Interviewer: Let's begin with the surface of the target that the binder covers. What is it like?

Designer: It is mostly greasy. Leucines, prolines and alanines along helical segments sit beside an exposed strand edge, with arginines scattered around them. The target is the YgjP-like metallopeptidase domain-containing protein from Ferrovum sp., and the binder is an 85-residue minibinder. Every contact and verdict here is a structure prediction model's opinion of the interface; none was measured at a bench.

Interviewer: Here are the starting sequences.
Target: MRLSLDSGPTRLEGEVLYLNPGRGDITVALQRWYQAQALPFFLPRVAHYAGQLGVPLPAVALSNARRRWGSCHARGMIRLNWRLLKASLAEMDYVIAHEVAHLRHMNHGPTFRETLQCLYPNHAEAHRTLRERGFLYHAF
Starting binder: NFVEELAEAARRGDLEEMRRVVAKYFGEKLAEKFVRAFLDLEEDDEDPAIWFAWLVEDKSGRQYILVFYYNAKDNDADAKLYRVS

Co-folded model of the target and the binder:
Amino acid sequence: MRLSLDSGPTRLEGEVLYLNPGRGDITVALQRWYQAQALPFFLPRVAHYAGQLGVPLPAVALSNARRRWGSCHARGMIRLNWRLLKASLAEMDYVIAHEVAHLRHMNHGPTFRETLQCLYPNHAEAHRTLRERGFLYHAF
Amino acid sequence: NFVEELAEAARRGDLEEMRRVVAKYFGEKLAEKFVRAFLDLEEDDEDPAIWFAWLVEDKSGRQYILVFYYNAKDNDADAKLYRVS
């Protein structure tokens, strides 16, 4: 995806994002655009894994944290880092499946690991690549 | 009109009005869950923005996805409601 600054509405046309920061910081405007795309993109995937687990679709919020990709609150809210939009689909699915598994198991014990394996069998490989590439997604 | 009413209440920073708007369209039980979730969100030091989405059901049993945005730093807010059923 290429970035072009523009005075019209912020829009994605082909592989070019025409970004209108107005008088604001370009990085802030770009982050806001990613955040606006994030939940509509994440929510169907959360629903897929929640359905496999047999639980209702949880509340989902975004996170801007620099030290984690997701979390699950004791009341069942899932937070997902908006920077996951920059990651591969395999890496995104790993994080989502991981947090959905917490809806049944708050600890990373054997039952959690079994649930995660069922939801996303390729979780170990996706976890590894995310650890290797994560710094690239945090570049801004 | 729900999304406009909710967004306007949020731009005024009026949490009780936000609760009342949710209650009007989706009932008191959901309104309390909405407010609790809103209050439980921790603000990131780098971004004061809150984004969340919820599966909601109105009084007639129709289901929607509510996507809600709020930024306390500039009082900007927006809401969208997507019919599921």
Which binder residues matter at the outset?

Designer: Binder strand 1 runs along the target's strand: W51 and A53 pair through their backbones with target L62 and V60. W51 also covers target Q35 and A36, A53 touches L43, F52 meets A61, W54 meets A59, and L55 meets L57. On binder helix 3, L41 rests against target A61, M77 and R79, while D40 forms a salt bridge with R75. In a loop, D47 hydrogen-bonds to target Q31 and Q35.

Interviewer: The first step is E42D, on binder helix 3. E42 has no steady contact with the target. If E42D were made, would binding suffer?

Designer: No, it is predicted to hold steady, so the starting design remains the running best. D42 comes only loosely near target R79. The substitution keeps the negative charge and shortens the side chain, which probably explains the small effect.

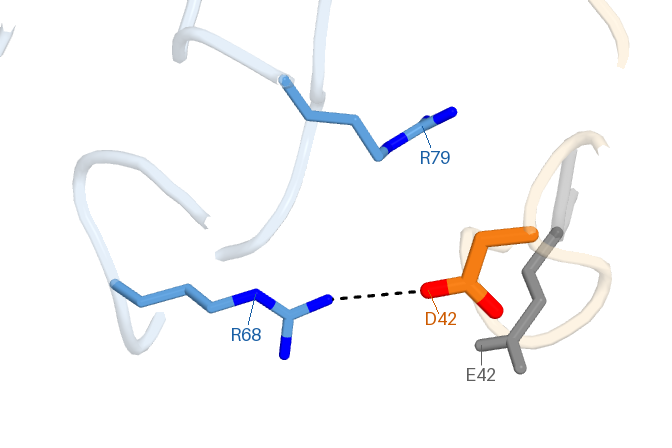
E42D on the binder, with target residues R68 and R79; the old side chain is gray, the new one orange and the target blue. These views use one predicted model apiece and draw its polar contacts as dashes; the discussion ignores those that don't recur across predictions.

Interviewer: Step 2 pairs A53D with Y69Q. A53 touches target L43 and pairs with V60; Y69, on strand 2, lightly brushes R32. Would the pair make the binder better?

Designer: Probably not; it looks worse, and the running best stays. The model gives no interface reliable enough to read. A charged D53 probably suits the greasy surroundings of L43 poorly, but the two substitutions can't be separated.

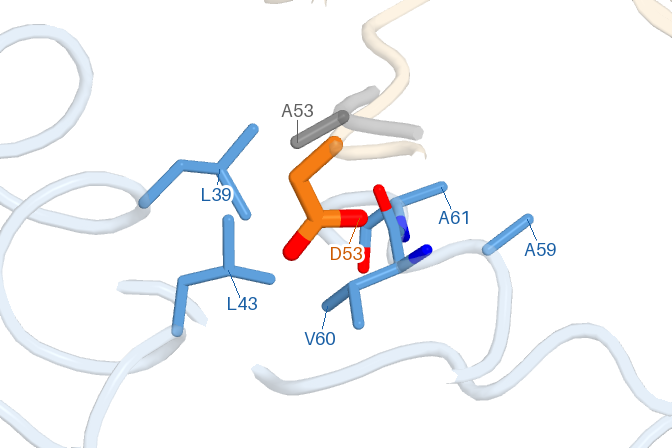
A53D laid onto the earlier design's pose, near target L39, L43 and V60.

Interviewer: Step 3 is L41D with E42Y. L41 covers target A61, M77 and R79, and E42 touches nothing steadily. Is this variant predicted to strengthen or weaken binding?

Designer: Predicted to weaken it, so it isn't carried forward. No trustworthy placement emerges. Putting a charge where L41 made greasy contacts is a plausible cause, though E42Y may contribute.

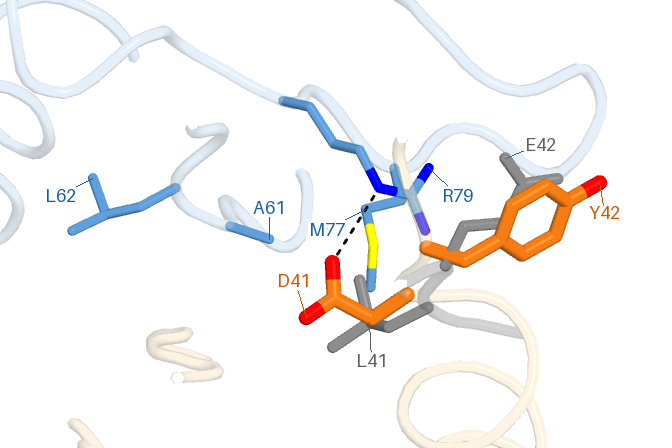
L41D and E42Y on the binder, with target A61, L62, M77 and R79.

Interviewer: Step 4 combines D44E, A53L, V67I and D76N. A53 has its contacts with target L43 and V60, V67 grazes L39, and D44 and D76 have no steady contact. Weaker or stronger?

Designer: Weaker, by prediction, and the running best is unchanged. The new contacts can't be read with confidence. L53 stays greasy, so polarity can't be the objection there; its extra bulk might be. With four substitutions together, that is only a suspicion.

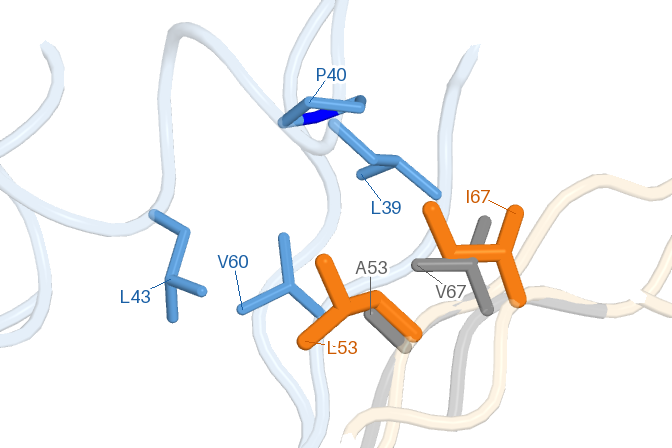
A53L and V67I on the binder, facing target L39, P40, L43 and V60.

Interviewer: Step 5 makes A53E and L55T. A53 is as before, and L55 touches target L57. Imagine a version that differs from the running best only by these two. How would its affinity compare?

Designer: Lower than the reference, the model expects, so the pair is dropped. Again there is no dependable pose. E53 brings both charge and size to a greasy spot, and T55 offers less greasy surface than leucine. Either could be to blame.

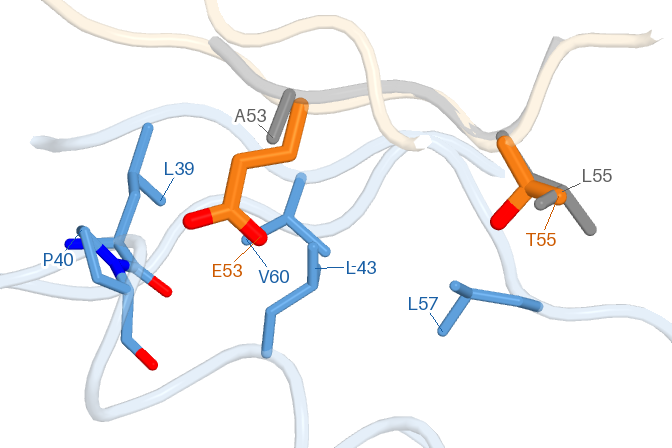
A53E and L55T laid onto the earlier design's pose, near target L43, L57 and V60.

Interviewer: Step 6 has L41N, E46L, Y69E and D76L. L41 covers target A61, M77 and R79, Y69 brushes R32, and E46 and D76 lack steady contacts. If all four were made, would binding suffer?

Designer: Yes, predicted binding suffers, and the running best stands. The interface can't be resolved confidently. N41 is polar where L41 was greasy, which may hurt, but this set doesn't isolate it.

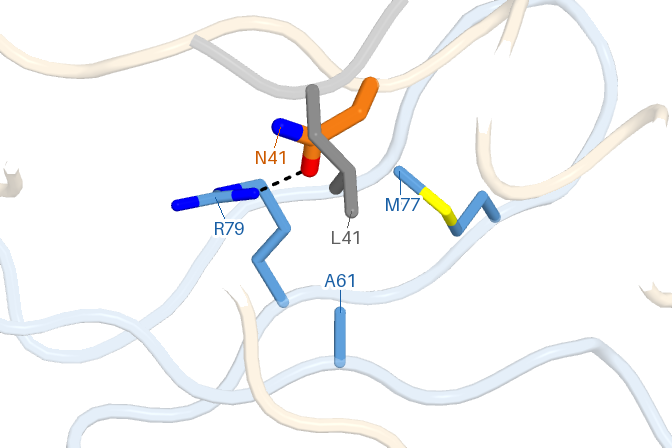
L41N on the binder, with target A61, M77 and R79.

Interviewer: Step 7 returns to E42D, now with Y69M. E42 has no steady contact, and Y69 lightly touches target R32. Would this make the binder better?

Designer: Probably not; it looks unchanged in the prediction, and the running best is kept. Neither new residue holds a steady contact. Nearby, A53 shifts from target L43 to L39, and V67 now meets L39 as well. Since Y69's original contact was slight, losing it may cost little.

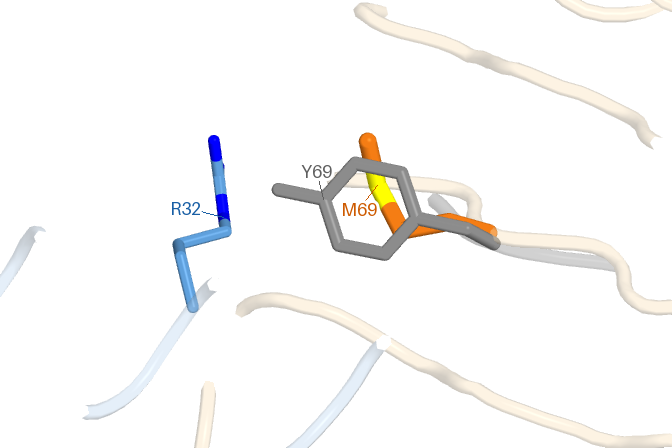
Y69M on the binder, beside target R32.

Interviewer: Step 8 is E46A, D47E, A53E and D76N. D47 hydrogen-bonds to target Q31 and Q35 and lies against N64; A53 meets L43 and V60; E46 and D76 touch nothing steadily. Is this predicted to strengthen or weaken binding?

Designer: To weaken it, so nothing carries over. The model commits to no clear pose. E53 is charged in a greasy neighborhood, as in step 5, but D47E also alters a residue with polar contacts, so the blame stays shared.

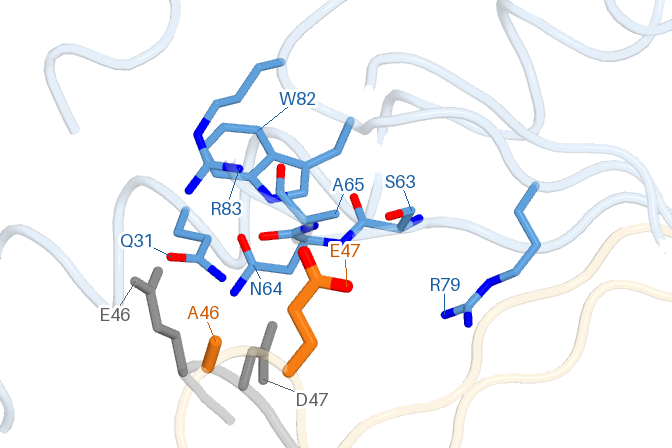
D47E and E46A laid onto the earlier design's pose, near target Q31, N64 and R79.

Interviewer: Step 9 is E46D with Y69R. E46 has no steady contact, and Y69 brushes target R32. Weaker or stronger?

Designer: Weaker, as predicted, and the running best remains the starting design. The new contacts are too uncertain to describe. R69 would put a positive charge near the target's own R32, a likely source of repulsion, though E46D isn't ruled out.

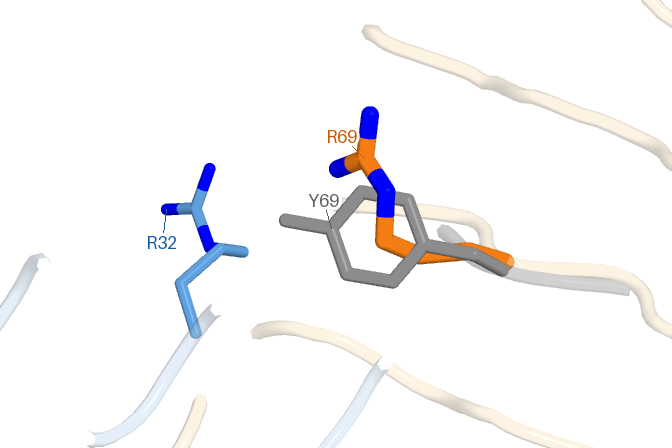
Y69R on the binder, beside target R32.

Interviewer: Step 10 pairs L55Y with D78E. L55 touches target L57; D78, on strand 3, has no steady contact. Imagine the running best with only these two changes. How would its affinity compare?

Designer: Much higher than the reference, by prediction, and this becomes the new running best. Y55 reaches target L43 and A47 as well as L57, and E78 forms a salt bridge with R32. W51 gains contacts with R32 and Q35, while D47 loses its hydrogen bonds. A larger aromatic surface and an added charge pairing both fit the gain; their shares are unknown.

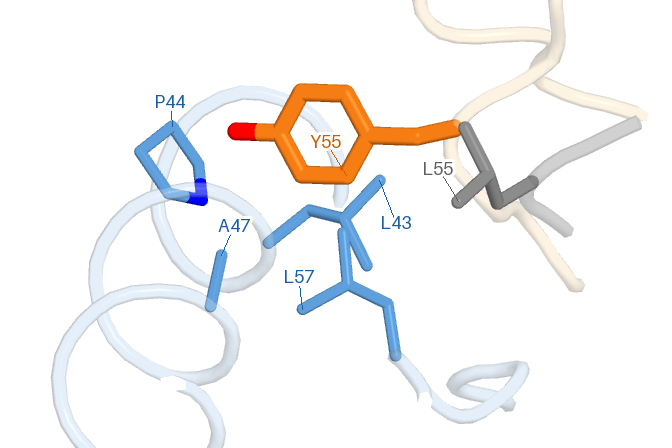
L55Y on the binder, with target L43, P44, A47 and L57.

Interviewer: Step 11 applies D40F, A53M, I65Y and V67L to that design. D40 has its salt bridge with target R75, A53 now touches L39, I65 touches L43 and P44, and V67 touches L39 and P40. Would binding suffer?

Designer: Yes, and severely, according to the prediction; the step 10 design stays in front. F40 meets target H73 and M77 but gives up the salt bridge. M53 gains contacts, yet Y55 loses L43 and A47. Crowding from larger side chains is one possible reading, with no single culprit.

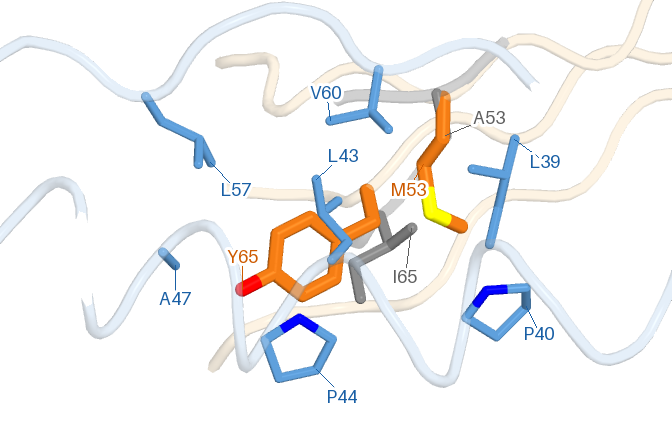
A53M and I65Y on the binder, facing target L39, P40, L43 and P44.

Interviewer: Step 12 is S85N, at the binder's last residue, which has no steady contact. Would it make the binder better?

Designer: Probably not; the prediction looks unchanged, and the running best stays. N85 doesn't touch the target steadily either, which likely explains the indifference.

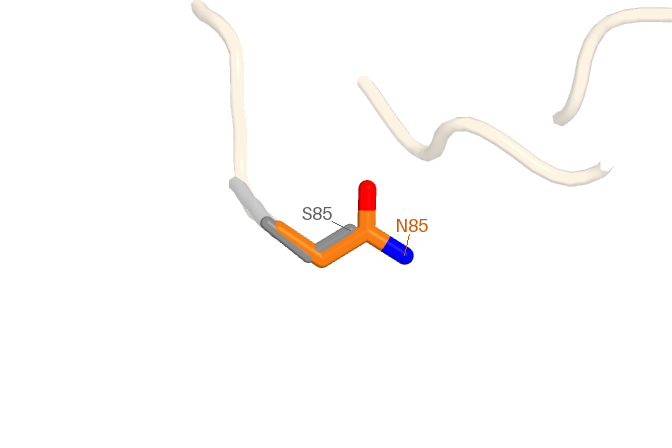
S85N at the end of the binder, with no target residue close enough to draw.

Interviewer: Step 13 is I65M, on strand 2, where I65 touches target L43 and P44. Is it predicted to strengthen or weaken binding?

Designer: To strengthen it, making this the new running best. M65 keeps both contacts and adds P40. As the only substitution, it earns the credit; a longer, still greasy side chain probably covers more of this patch.

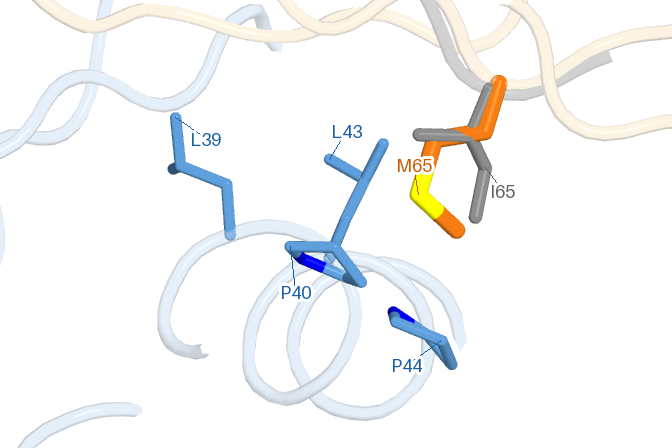
I65M on the binder, with target L39, P40, L43 and P44.

Interviewer: Step 14 is S60R, in a binder loop, where S60 has no steady contact. Weaker or stronger?

Designer: Neither, by prediction, so the running best is retained. R60 finds no steady partner on the target, and its added charge seems to matter little there.

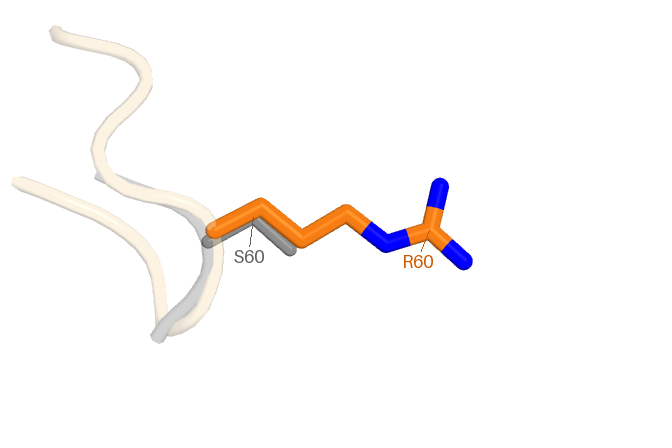
S60R in a binder loop, with no target residue close enough to draw.

Interviewer: Step 15 brings L41A, W54F, D58T and Q63L. L41 covers target A61, M77 and R79, W54 touches A59, and D58 and Q63 have no steady contact. How would this version's affinity compare with the running best?

Designer: Higher, the model predicts, and all four carry forward. A41 still meets M77, and its backbone hydrogen-bonds to R79. F54 keeps A59, while T58 and L63 remain without steady contacts. Nearby, E43 gains a hydrogen bond to H73. The smaller A41 may let the helix sit differently, but the gain belongs to the set.

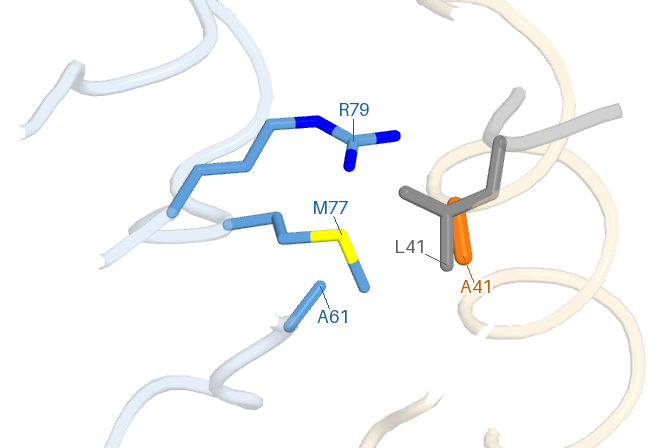
L41A on the binder, with target A61, M77 and R79.

Interviewer: Step 16 is V67Y, on strand 2, where V67 touches target L39 and P40. If it were made, would binding suffer?

Designer: Yes, predicted binding is worse, and the step 15 design stays. Y67 keeps L39 but loses P40, and W51 loses R32, Q35's hydrogen bond and A36. The bulkier ring probably disturbs its surroundings.

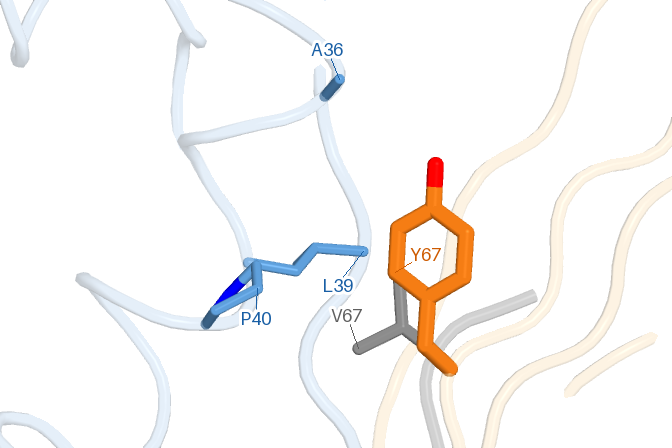
V67Y on the binder, with target A36, L39 and P40.

Interviewer: Step 17 is F52S, on strand 1, where F52 covers target A61. Would it make the binder better?

Designer: Probably not; it looks far worse in the prediction, so it is rejected. S52 has only faint contact with target L39, V60 and A61, and D44 loses its contact with R79. Small, polar serine likely can't replace the phenylalanine's greasy surface.

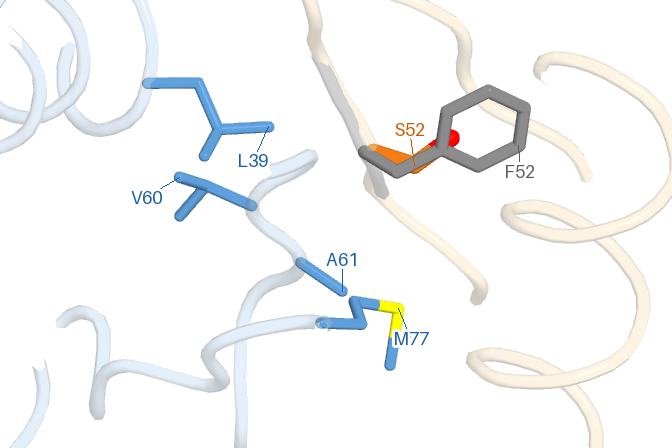
F52S on the binder, with target L39, V60, A61 and M77.

Interviewer: So which design finishes as the overall best?

Designer: The step 15 design, predicted to be far better than the start. It combines L55Y, D78E, I65M, L41A, W54F, D58T and Q63L.
Final binder: NFVEELAEAARRGDLEEMRRVVAKYFGEKLAEKFVRAFLDAEEDDEDPAIWFAFYVETKSGRLYMLVFYYNAKDNDAEAKLYRVS

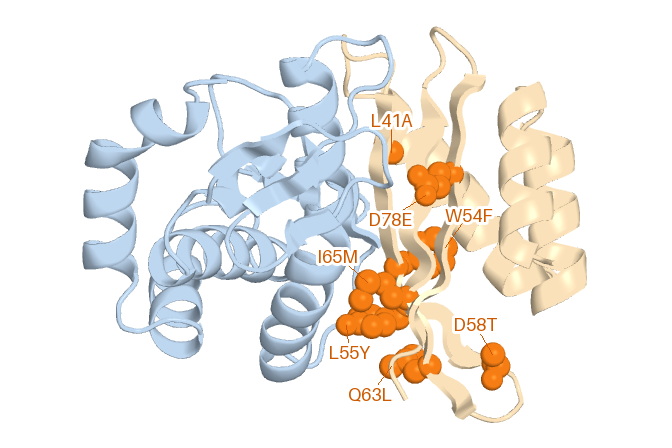
The whole final complex, with the target pale blue, the binder pale orange, and side chains that differ from the start as orange spheres.

Interviewer: What does this target want from a binder?

Designer: The predictions favor a greasy, well-fitted strand 1. F52 has the clearest support: replacing it alone with serine is heavily penalized. W51 spans target R32 through L62 and pairs with L62, but it is never varied, so its importance is inferred from contacts. At 53, small alanine is favored; D, E, L and M all appear in losing sets, though never alone. At 55, tyrosine is promising and threonine doubtful, both judged in combination.

On strand 2, methionine at 65 is supported on its own against target P40, L43 and P44. Valine at 67 is preferred to tyrosine. On helix 3, position 41 accepts alanine within a winning set, while D and N occur only in losing ones, so a nonpolar residue looks safer.

Around target R32, acidic residues at 76 and 78 form modelled salt bridges, and adding positive charge at 69 is a risk. D44 makes a similar pairing with target R79. Positions 60 and 85 lie off the interface, and the changes tried there promise little. The main things to avoid are charge or bulk at 53, polar residues at 41, and loss of the aromatic ring at 52.